A nanobody on the proline loop of a zinc ribbon domain-containing protein

The most distinctive feature of this site is a proline on a loop, followed by an alanine and a glycine. The proline offers a compact greasy surface, and its two small neighbours leave their backbone open to hydrogen bonds. The loop belongs to a zinc ribbon domain-containing protein from Gammaproteobacteria, and the sequence shown may be one domain of it. The binder is a nanobody, numbered sequentially along the chain. None of these molecules has been made or tested; the structures and the effects on binding are all computed.

Target sequence: MPTYDYHCKANNQIIEVKHSMKEKLETWGELCDKAKINIGNTPAGAEITRIITQCHVNTTSPPMKITDILPK

Starting nanobody sequence: DVQLQESGGGSVQAGGSLTLSCTASGLDVSLYDMGWYRQAPGKERELIATITPKGKAYYKDSVQGRFIITRDNTGDNTKSTVTLQMNRLKPEDTAVYYCNTFHARTGEMTWGQGTRVTVSS

Modelled complex:
Amino acid sequence: MPTYDYHCKANNQIIEVKHSMKEKLETWGELCDKAKINIGNTPAGAEITRIITQCHVNTTSPPMKITDILPK
Amino acid sequence: DVQLQESGGGSVQAGGSLTLSCTASGLDVSLYDMGWYRQAPGKERELIATITPKGKAYYKDSVQGRFIITRDNTGDNTKSTVTLQMNRLKPEDTAVYYCNTFHARTGEMTWGQGTRVTVSS
Repeated sequence: MPTYDYHCKANNQIIEVKHSMKEKLETWGELCDKAKINIGNTPAGAEITRIITQCHVNTTSPPMKITDILPK
Repeated sequence: DVQLQESGGGSVQAGGSLTLSCTASGLDVSLYDMGWYRQAPGKERELIATITPKGKAYYKDSVQGRFIITRDNTGDNTKSTVTLQMNRLKPEDTAVYYCNTFHARTGEMTWGQGTRVTVSS
């Protein structure tokens, strides 16, 4: 399955997940379900957007913040 | 403007149950998460339960299996009532509980006045 990167504006986190090309994740809760992580203090309905990154998240590190990859 | 009306709360013995209720009005219910945060003395406010506009519930691990959040939207989609059923309460659940709305796209939040819950050992 392809790998997709998502940004959540509410907490400024970027999460990498694998899902079918037919699926579309729309909320932080759905992203956390797919990634098998707890939602933390961010409401589950928070909007997420799919992004194009120039580098991959390291599998042994916490998710990279969007400010680490986007030009100013 | 979003308006919140909270009810419930109070004191119970450990092992007891309480029900909190919160009605939000003046909103498009399809655009807002609703949830409950709590704040114990000397601690940061923490999200304990949230429920999406479509009715999917999420819980903090420490309350999973004991607390149940449910949501009932009115037929005109301008009001939403959320209920938190708290079971098998423990002294560490003692806190002020805040109802919250969260606009999924903009991040706008509205907070309730807070409802004190005290659980005695």

The proline is P43 of the target, and its neighbours are A44 and G45. Around them lie a helix carrying G29, E30 and D33, the loop residues N38 to T42, and K9, A10, A46 and E47. In the starting model, the binder's D33, in CDR1, packs against P43 and hydrogen-bonds to the backbone of A44 and G45. From CDR2, K56 forms a salt bridge with the target's D33, while Y58 packs on G29, D33, I39 and A44 and hydrogen-bonds to the target's D33 and the backbone of G29. From CDR3, F102 covers A10, P43 and A46, A104 touches G45 and pairs backbone to backbone with E47, and M109 rests on P43. The framework adds L47, against N41 and T42, and D61, bonded to N38. This design is the first current lead.

The first mutant carries R105K, in CDR3. Its predicted affinity is essentially unchanged, so the current lead stays. R105 comes only loosely near the target's E47, whereas K105 is modelled in a salt bridge with it. Both side chains are positively charged, which probably explains why the exchange matters so little.

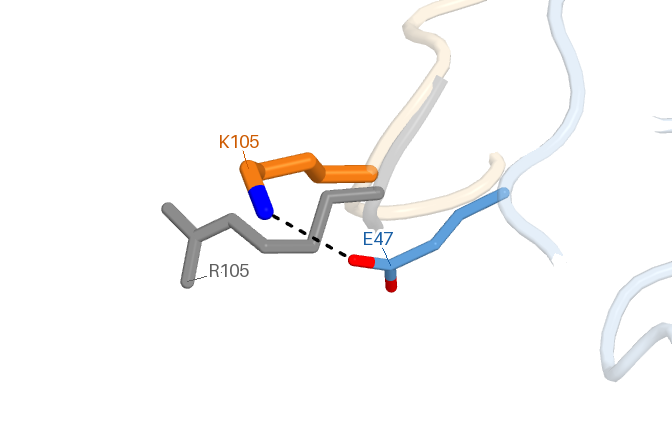
R105K beside E47 of the target, with the old side chain in gray, the new one in orange and the target in blue. These views use one predicted model apiece and draw its polar contacts as dashes; a bond that most other predictions lack is treated as absent in the text.

The next mutant joins Y58W + F102Y, one swap in CDR2 and one in CDR3. It is predicted to bind more weakly, and the lead is kept. Y58 had both packing and hydrogen bonds around the target's G29 and D33, and F102 had packing on A10, P43 and A46. The model gives no trustworthy placement for either new side chain. Tryptophan's greater bulk may fit poorly at 58, but the pair doesn't show which swap is to blame.

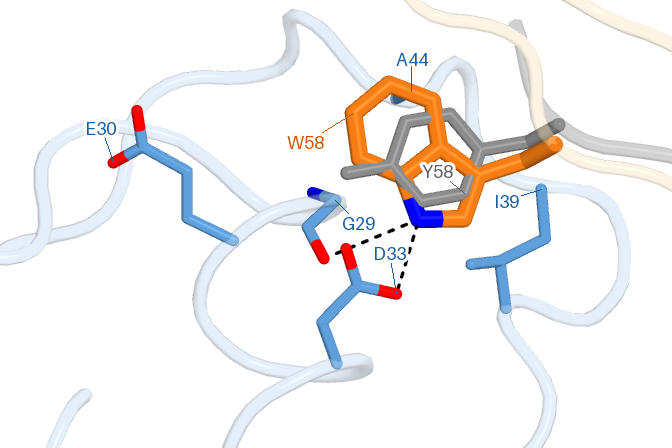
Y58W near G29, E30, D33, I39 and A44 of the target.

D33W replaces the CDR1 acid with a large aromatic. The modelled interaction gets much weaker, and the swap is dropped. The binder's D33 had packed on P43 and hydrogen-bonded to the backbone of A44 and G45; W33 has no reliable position from which to read new contacts. A likely reason is the loss of a small, charged side chain that can accept hydrogen bonds from this loop.

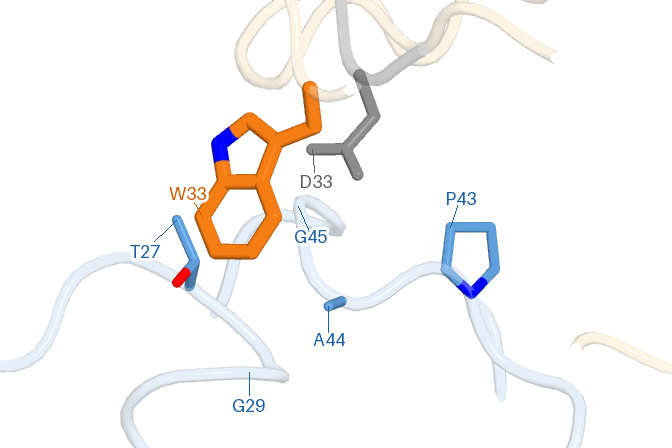
D33W near T27, G29, P43, A44 and G45 of the target.

D33Y + M109L changes the same CDR1 acid together with a CDR3 residue that rests on P43. Predicted affinity is far lower, leaving the lead as it was. Neither Y33 nor L109 is placed with confidence. Tyrosine is polar but lacks aspartate's charge, which may be part of the cost; the share owed to M109L can't be separated.

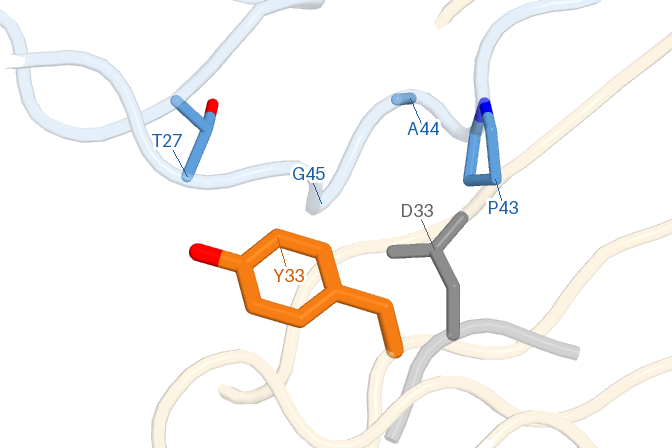
D33Y near T27, P43, A44 and G45 of the target.

A104P + M109F alters two CDR3 positions. This mutant is predicted to bind more tightly, and both swaps are carried forward in the new current lead. P104 gives up the packing on G45 but keeps the backbone pairing with E47. F109 still packs on P43, now with an aromatic ring, which may suit a proline better than methionine does. Elsewhere, the binder's D33 loses its bond to A44 and L47 its packing on T42, so the gain isn't simply a matter of more contacts, and neither swap can claim it alone.

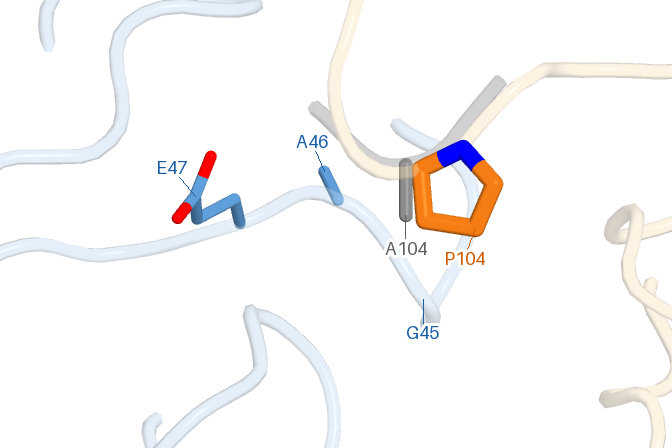
A104P near G45, A46 and E47 of the target.

K56Y + Y58L remakes two neighbours in CDR2. The pair is expected to reduce affinity severely, and the lead stands. K56 had a salt bridge with the target's D33; Y56 offers a hydrogen bond to that acid and packs on G29. L58 keeps the greasy contacts with G29, I39 and A44 but loses Y58's hydrogen bonds. New contacts from T50 and T52 to A44 don't make up the difference, and D61 lets go of N38. The loss of lysine's charge and tyrosine's polar group together is a plausible cause.

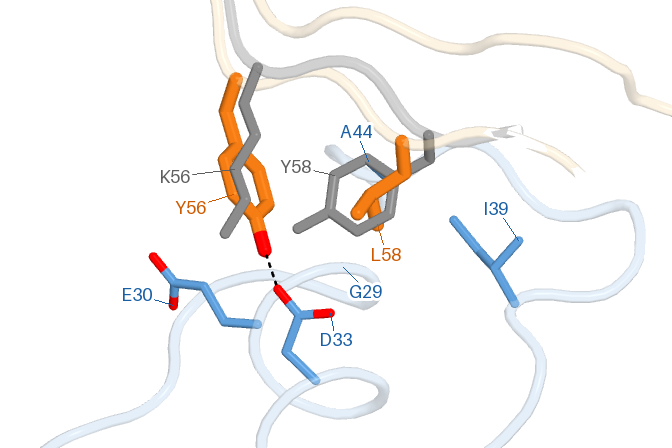
Y58L and K56Y near G29, E30, D33, I39 and A44 of the target.

F102I is tried alone. The modelled interaction becomes far weaker, and F102 stays. In the current lead this CDR3 ring packs on P43 and A46; the isoleucine has no dependable placement. Isoleucine is greasy too, so the missing element is probably the flat aromatic ring.

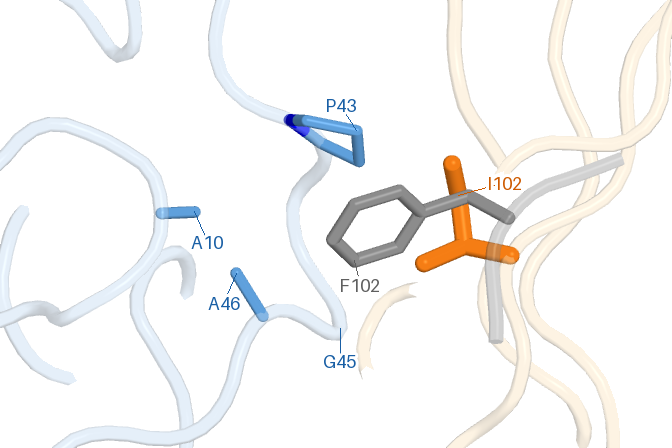
F102I near A10, P43, G45 and A46 of the target.

F102Y + R105G keeps an aromatic at 102 and strips the side chain from 105. Predicted affinity holds level, and the lead isn't replaced. Y102 packs on P43 and A46 just as F102 did, and position 105 has only a glancing contact with E47 before and after. Around them contacts are traded: the binder's D33 bonds to A44 but leaves P43, Y59 gains a backbone bond to N38, and P104 packs on G45 but loses its pairing with E47. Retaining the ring at 102 probably helps the mutant hold its own.

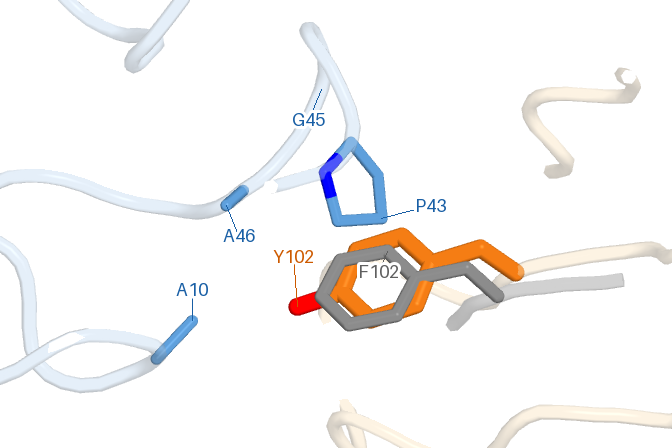
F102Y near A10, P43, G45 and A46 of the target.

D33T + P104F combines the CDR1 acid with a CDR3 position. The mutant is predicted to bind far more weakly and is set aside. The binder's D33 had packed on P43 and G45 and bonded to the backbone of G45, while P104 had its backbone pairing with E47. Neither replacement is placed reliably. Threonine is small and polar but uncharged, so the missing charge may again matter, though bulky F104 could share the blame.

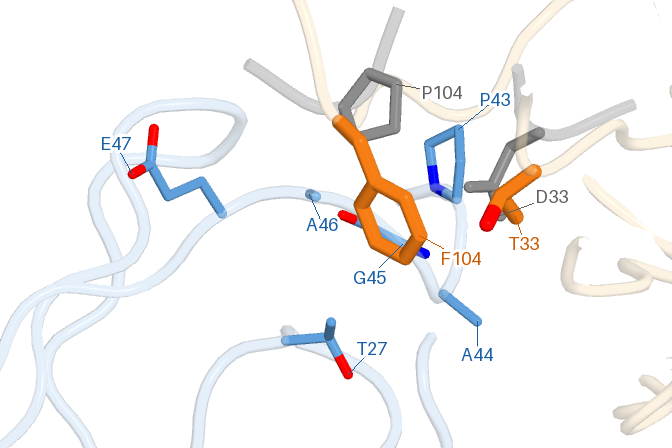
P104F and D33T laid onto the earlier design's pose, near T27, P43, A44, G45, A46 and E47 of the target.

T52I + F109L makes one CDR2 residue greasier and exchanges a CDR3 ring for a smaller aliphatic group. Predicted affinity is lower, and the lead remains. I52 packs on A44, where T52 made only slight contact, and P104 gains packing on G45. Against that, L109 no longer holds P43, and Y58 loses its bond to the backbone of G29. Losing the ring against the proline is a reasonable suspect, but the swaps weren't separated.

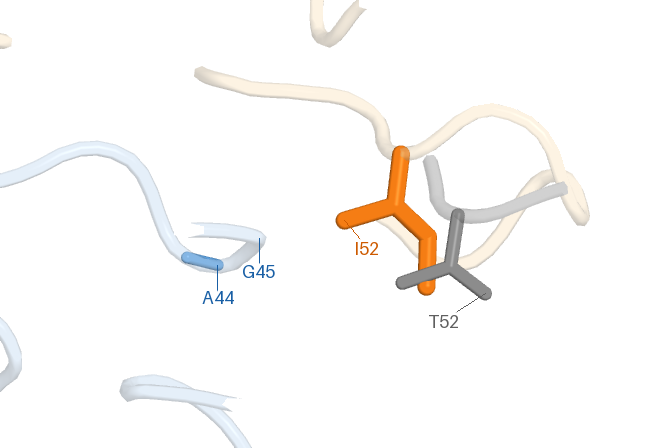
T52I near A44 and G45 of the target.

L31R + P104A pairs a CDR1 residue with no lasting target contact and the CDR3 position near G45. The outcome is a predicted tie, so the lead is unchanged. R31 still makes no steady contact. A104 packs on G45 but loses the pairing with E47; Y59 gains a backbone bond to N38, while Y58 loses its bond to G29. These exchanges may roughly cancel.

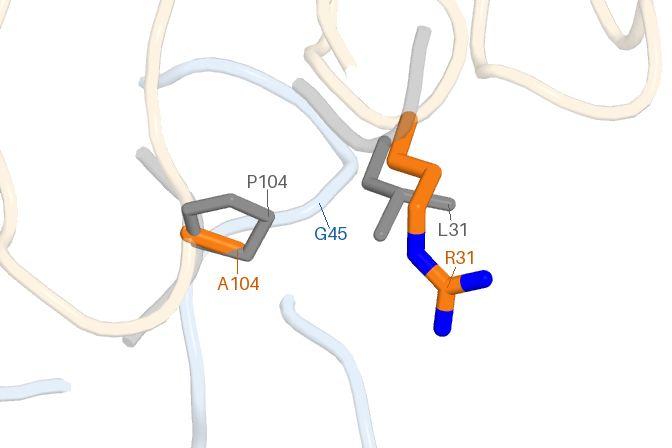
P104A and L31R, with G45 of the target.

R105L, on its own, is expected to reduce affinity, and R105 is retained. The arginine only grazed E47, and the leucine has no steady contact. A greasy side chain near an acid is probably a poor match, a reading that also allows for the neutral result with lysine and with glycine in a pair.

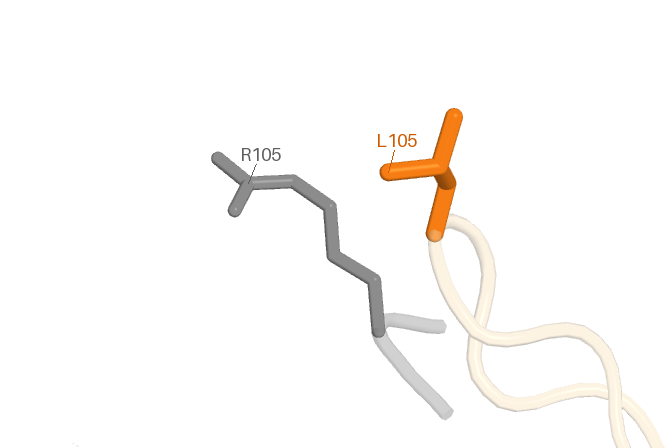
R105L, with the old binder laid onto the new pose and no target residue close enough to be drawn.

Y58L + F102Y returns to the two positions changed in the second mutant. The modelled interaction gets weaker, and neither swap is kept. Y102 preserves the packing on P43 and A46. L58 touches G29 and I39 but loses A44, the target's D33 and both kinds of hydrogen bond. T50 and T52 gain contacts with A44, while the binder's D33 leaves P43 and P104 loses E47. Leucine's lack of a polar group is the likelier weakness, though the pair leaves some doubt.

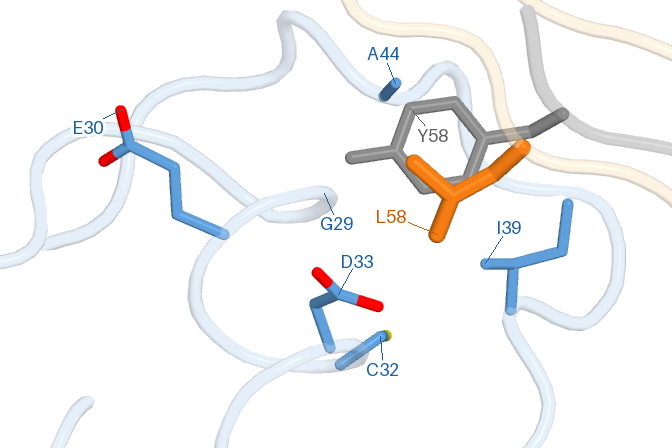
Y58L near G29, E30, C32, D33, I39 and A44 of the target.

Y59R places a positive charge at a CDR2 position that only brushes N38. The mutant is predicted to bind more weakly, and the lead holds. R59 has no steady target contact. Y37 gains N41 and T50 gains P43, but the binder's D33 leaves P43, K56 loses its salt bridge with the target's D33, and Y58 loses its bond to G29. The harm seems to come through these neighbours; the contacts don't say why.

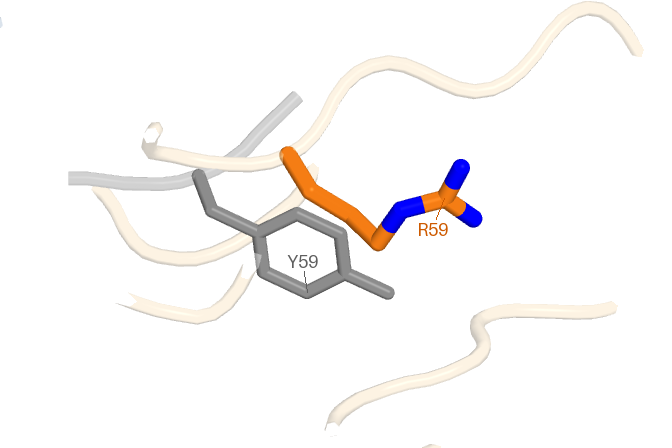
Y59R, with no target residue close enough to be drawn.

G107T gives a side chain to a bare CDR3 position. Predicted affinity is higher, and the swap joins the current lead. G107 had no steady contact, whereas T107 packs on K9 and A10. F102 also packs on A10, and P104 on G45. As this is a single swap, the gain belongs to it, probably because threonine fills space that glycine leaves empty.

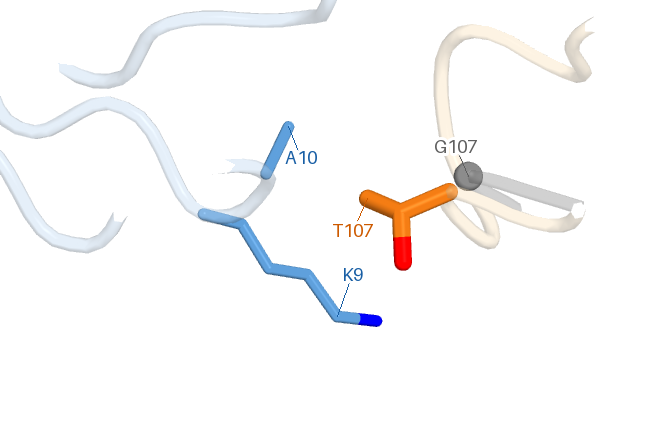
G107T near K9 and A10 of the target.

F102D + P104N puts two polar residues into CDR3. Predicted affinity drops sharply, and the lead is untouched. F102 had covered A10, P43 and A46, and P104 had held G45 and E47; neither replacement has a dependable position. A charged aspartate is likely a poor substitute for a ring on this greasy patch, although P104N may contribute.

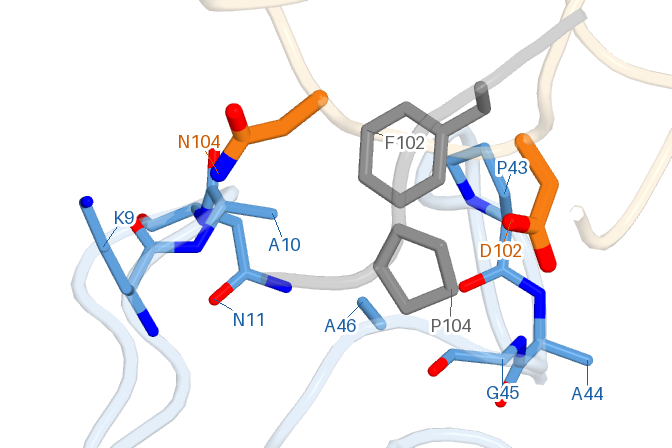
P104N and F102D laid onto the earlier design's pose, near K9, A10, N11, P43, A44, G45 and A46 of the target.

A57P + P104T changes a CDR2 residue without target contact and returns to position 104. The pair is predicted to enhance affinity, and both swaps enter the new current lead. P57 still makes no steady contact. T104 keeps the packing on G45 and the backbone pairing with E47, while the binder's D33 regains a hydrogen bond to the backbone of A44. That bond may help, but the contacts don't divide the credit between the swaps.

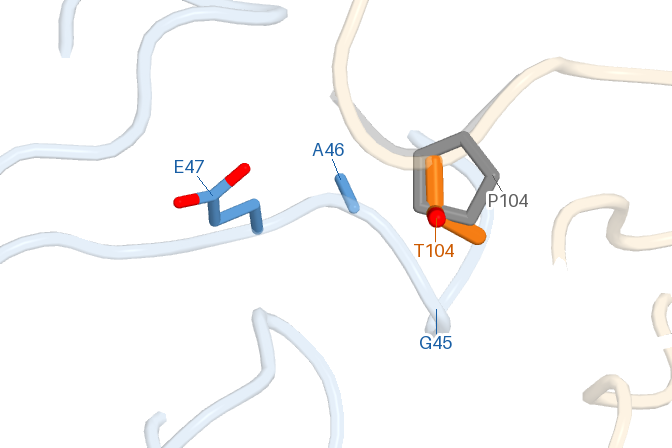
P104T near G45, A46 and E47 of the target.

T104A + T107D alters two CDR3 threonines. The mutant is predicted to bind far more weakly, and both threonines stay. A104 and D107 merely skim the surfaces that their predecessors packed against. T50 and T52 lose A44, and F102 loses A10. Aspartate might be expected to attract K9, yet no salt bridge appears in the model. Alanine's smaller size may cost some packing, but the two effects aren't separated.

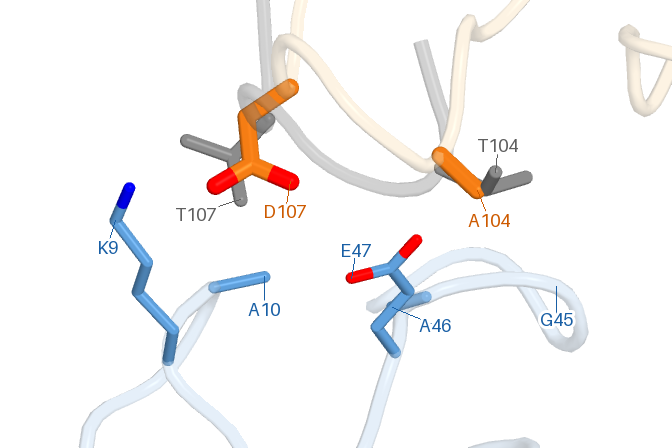
T104A and T107D near K9, A10, G45, A46 and E47 of the target.

The best design is therefore the starting nanobody with A57P + A104T + G107T + M109F, predicted to bind much more tightly than the start.

Final nanobody sequence: DVQLQESGGGSVQAGGSLTLSCTASGLDVSLYDMGWYRQAPGKERELIATITPKGKPYYKDSVQGRFIITRDNTGDNTKSTVTLQMNRLKPEDTAVYYCNTFHTRTTEFTWGQGTRVTVSS

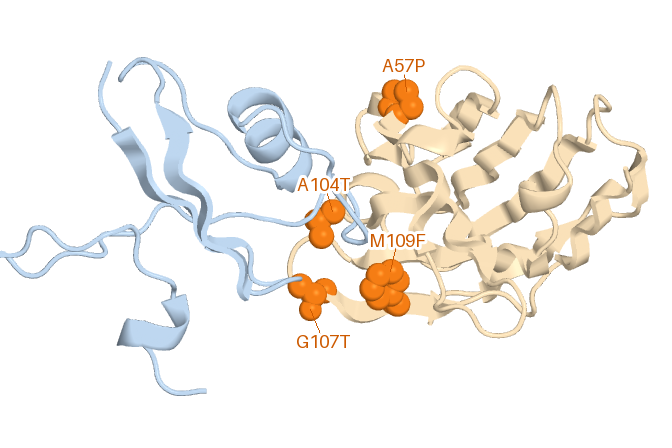
The whole final complex, with the target in pale blue, the binder in pale orange and the side chains that differ from the start as orange spheres.

For this target, the predictions favor a binder that treats the P43 loop as both a greasy surface and a source of backbone hydrogen bonds. Position 33 of the binder wants a compact acid: tryptophan alone is severely damaging, and tyrosine and threonine fail in pairs. Position 102 wants an aromatic ring over P43 and A46. Isoleucine alone is very costly there, while tyrosine keeps the packing and is tolerated in one pair. Phenylalanine at 109 is the favored partner for P43, with leucine appearing only in weaker pairs.

Facing the target's helix, tyrosine at 58 combines packing with hydrogen bonds, and every pair that replaces it is predicted to be weaker. Lysine at 56 suits the target's acidic D33, though it was changed only alongside Y58. Threonine at 107 has the clearest support as an addition, reaching K9 and A10.

Position 104 is more forgiving: alanine, proline and threonine all appear in workable designs, while phenylalanine and asparagine appear only in failing pairs. At 105, near E47, a positive charge is a sound choice and leucine is not. The predictions advise against arginine at 59, against losing the acid at 33, and against trading the ring at 102 for an aliphatic or charged side chain.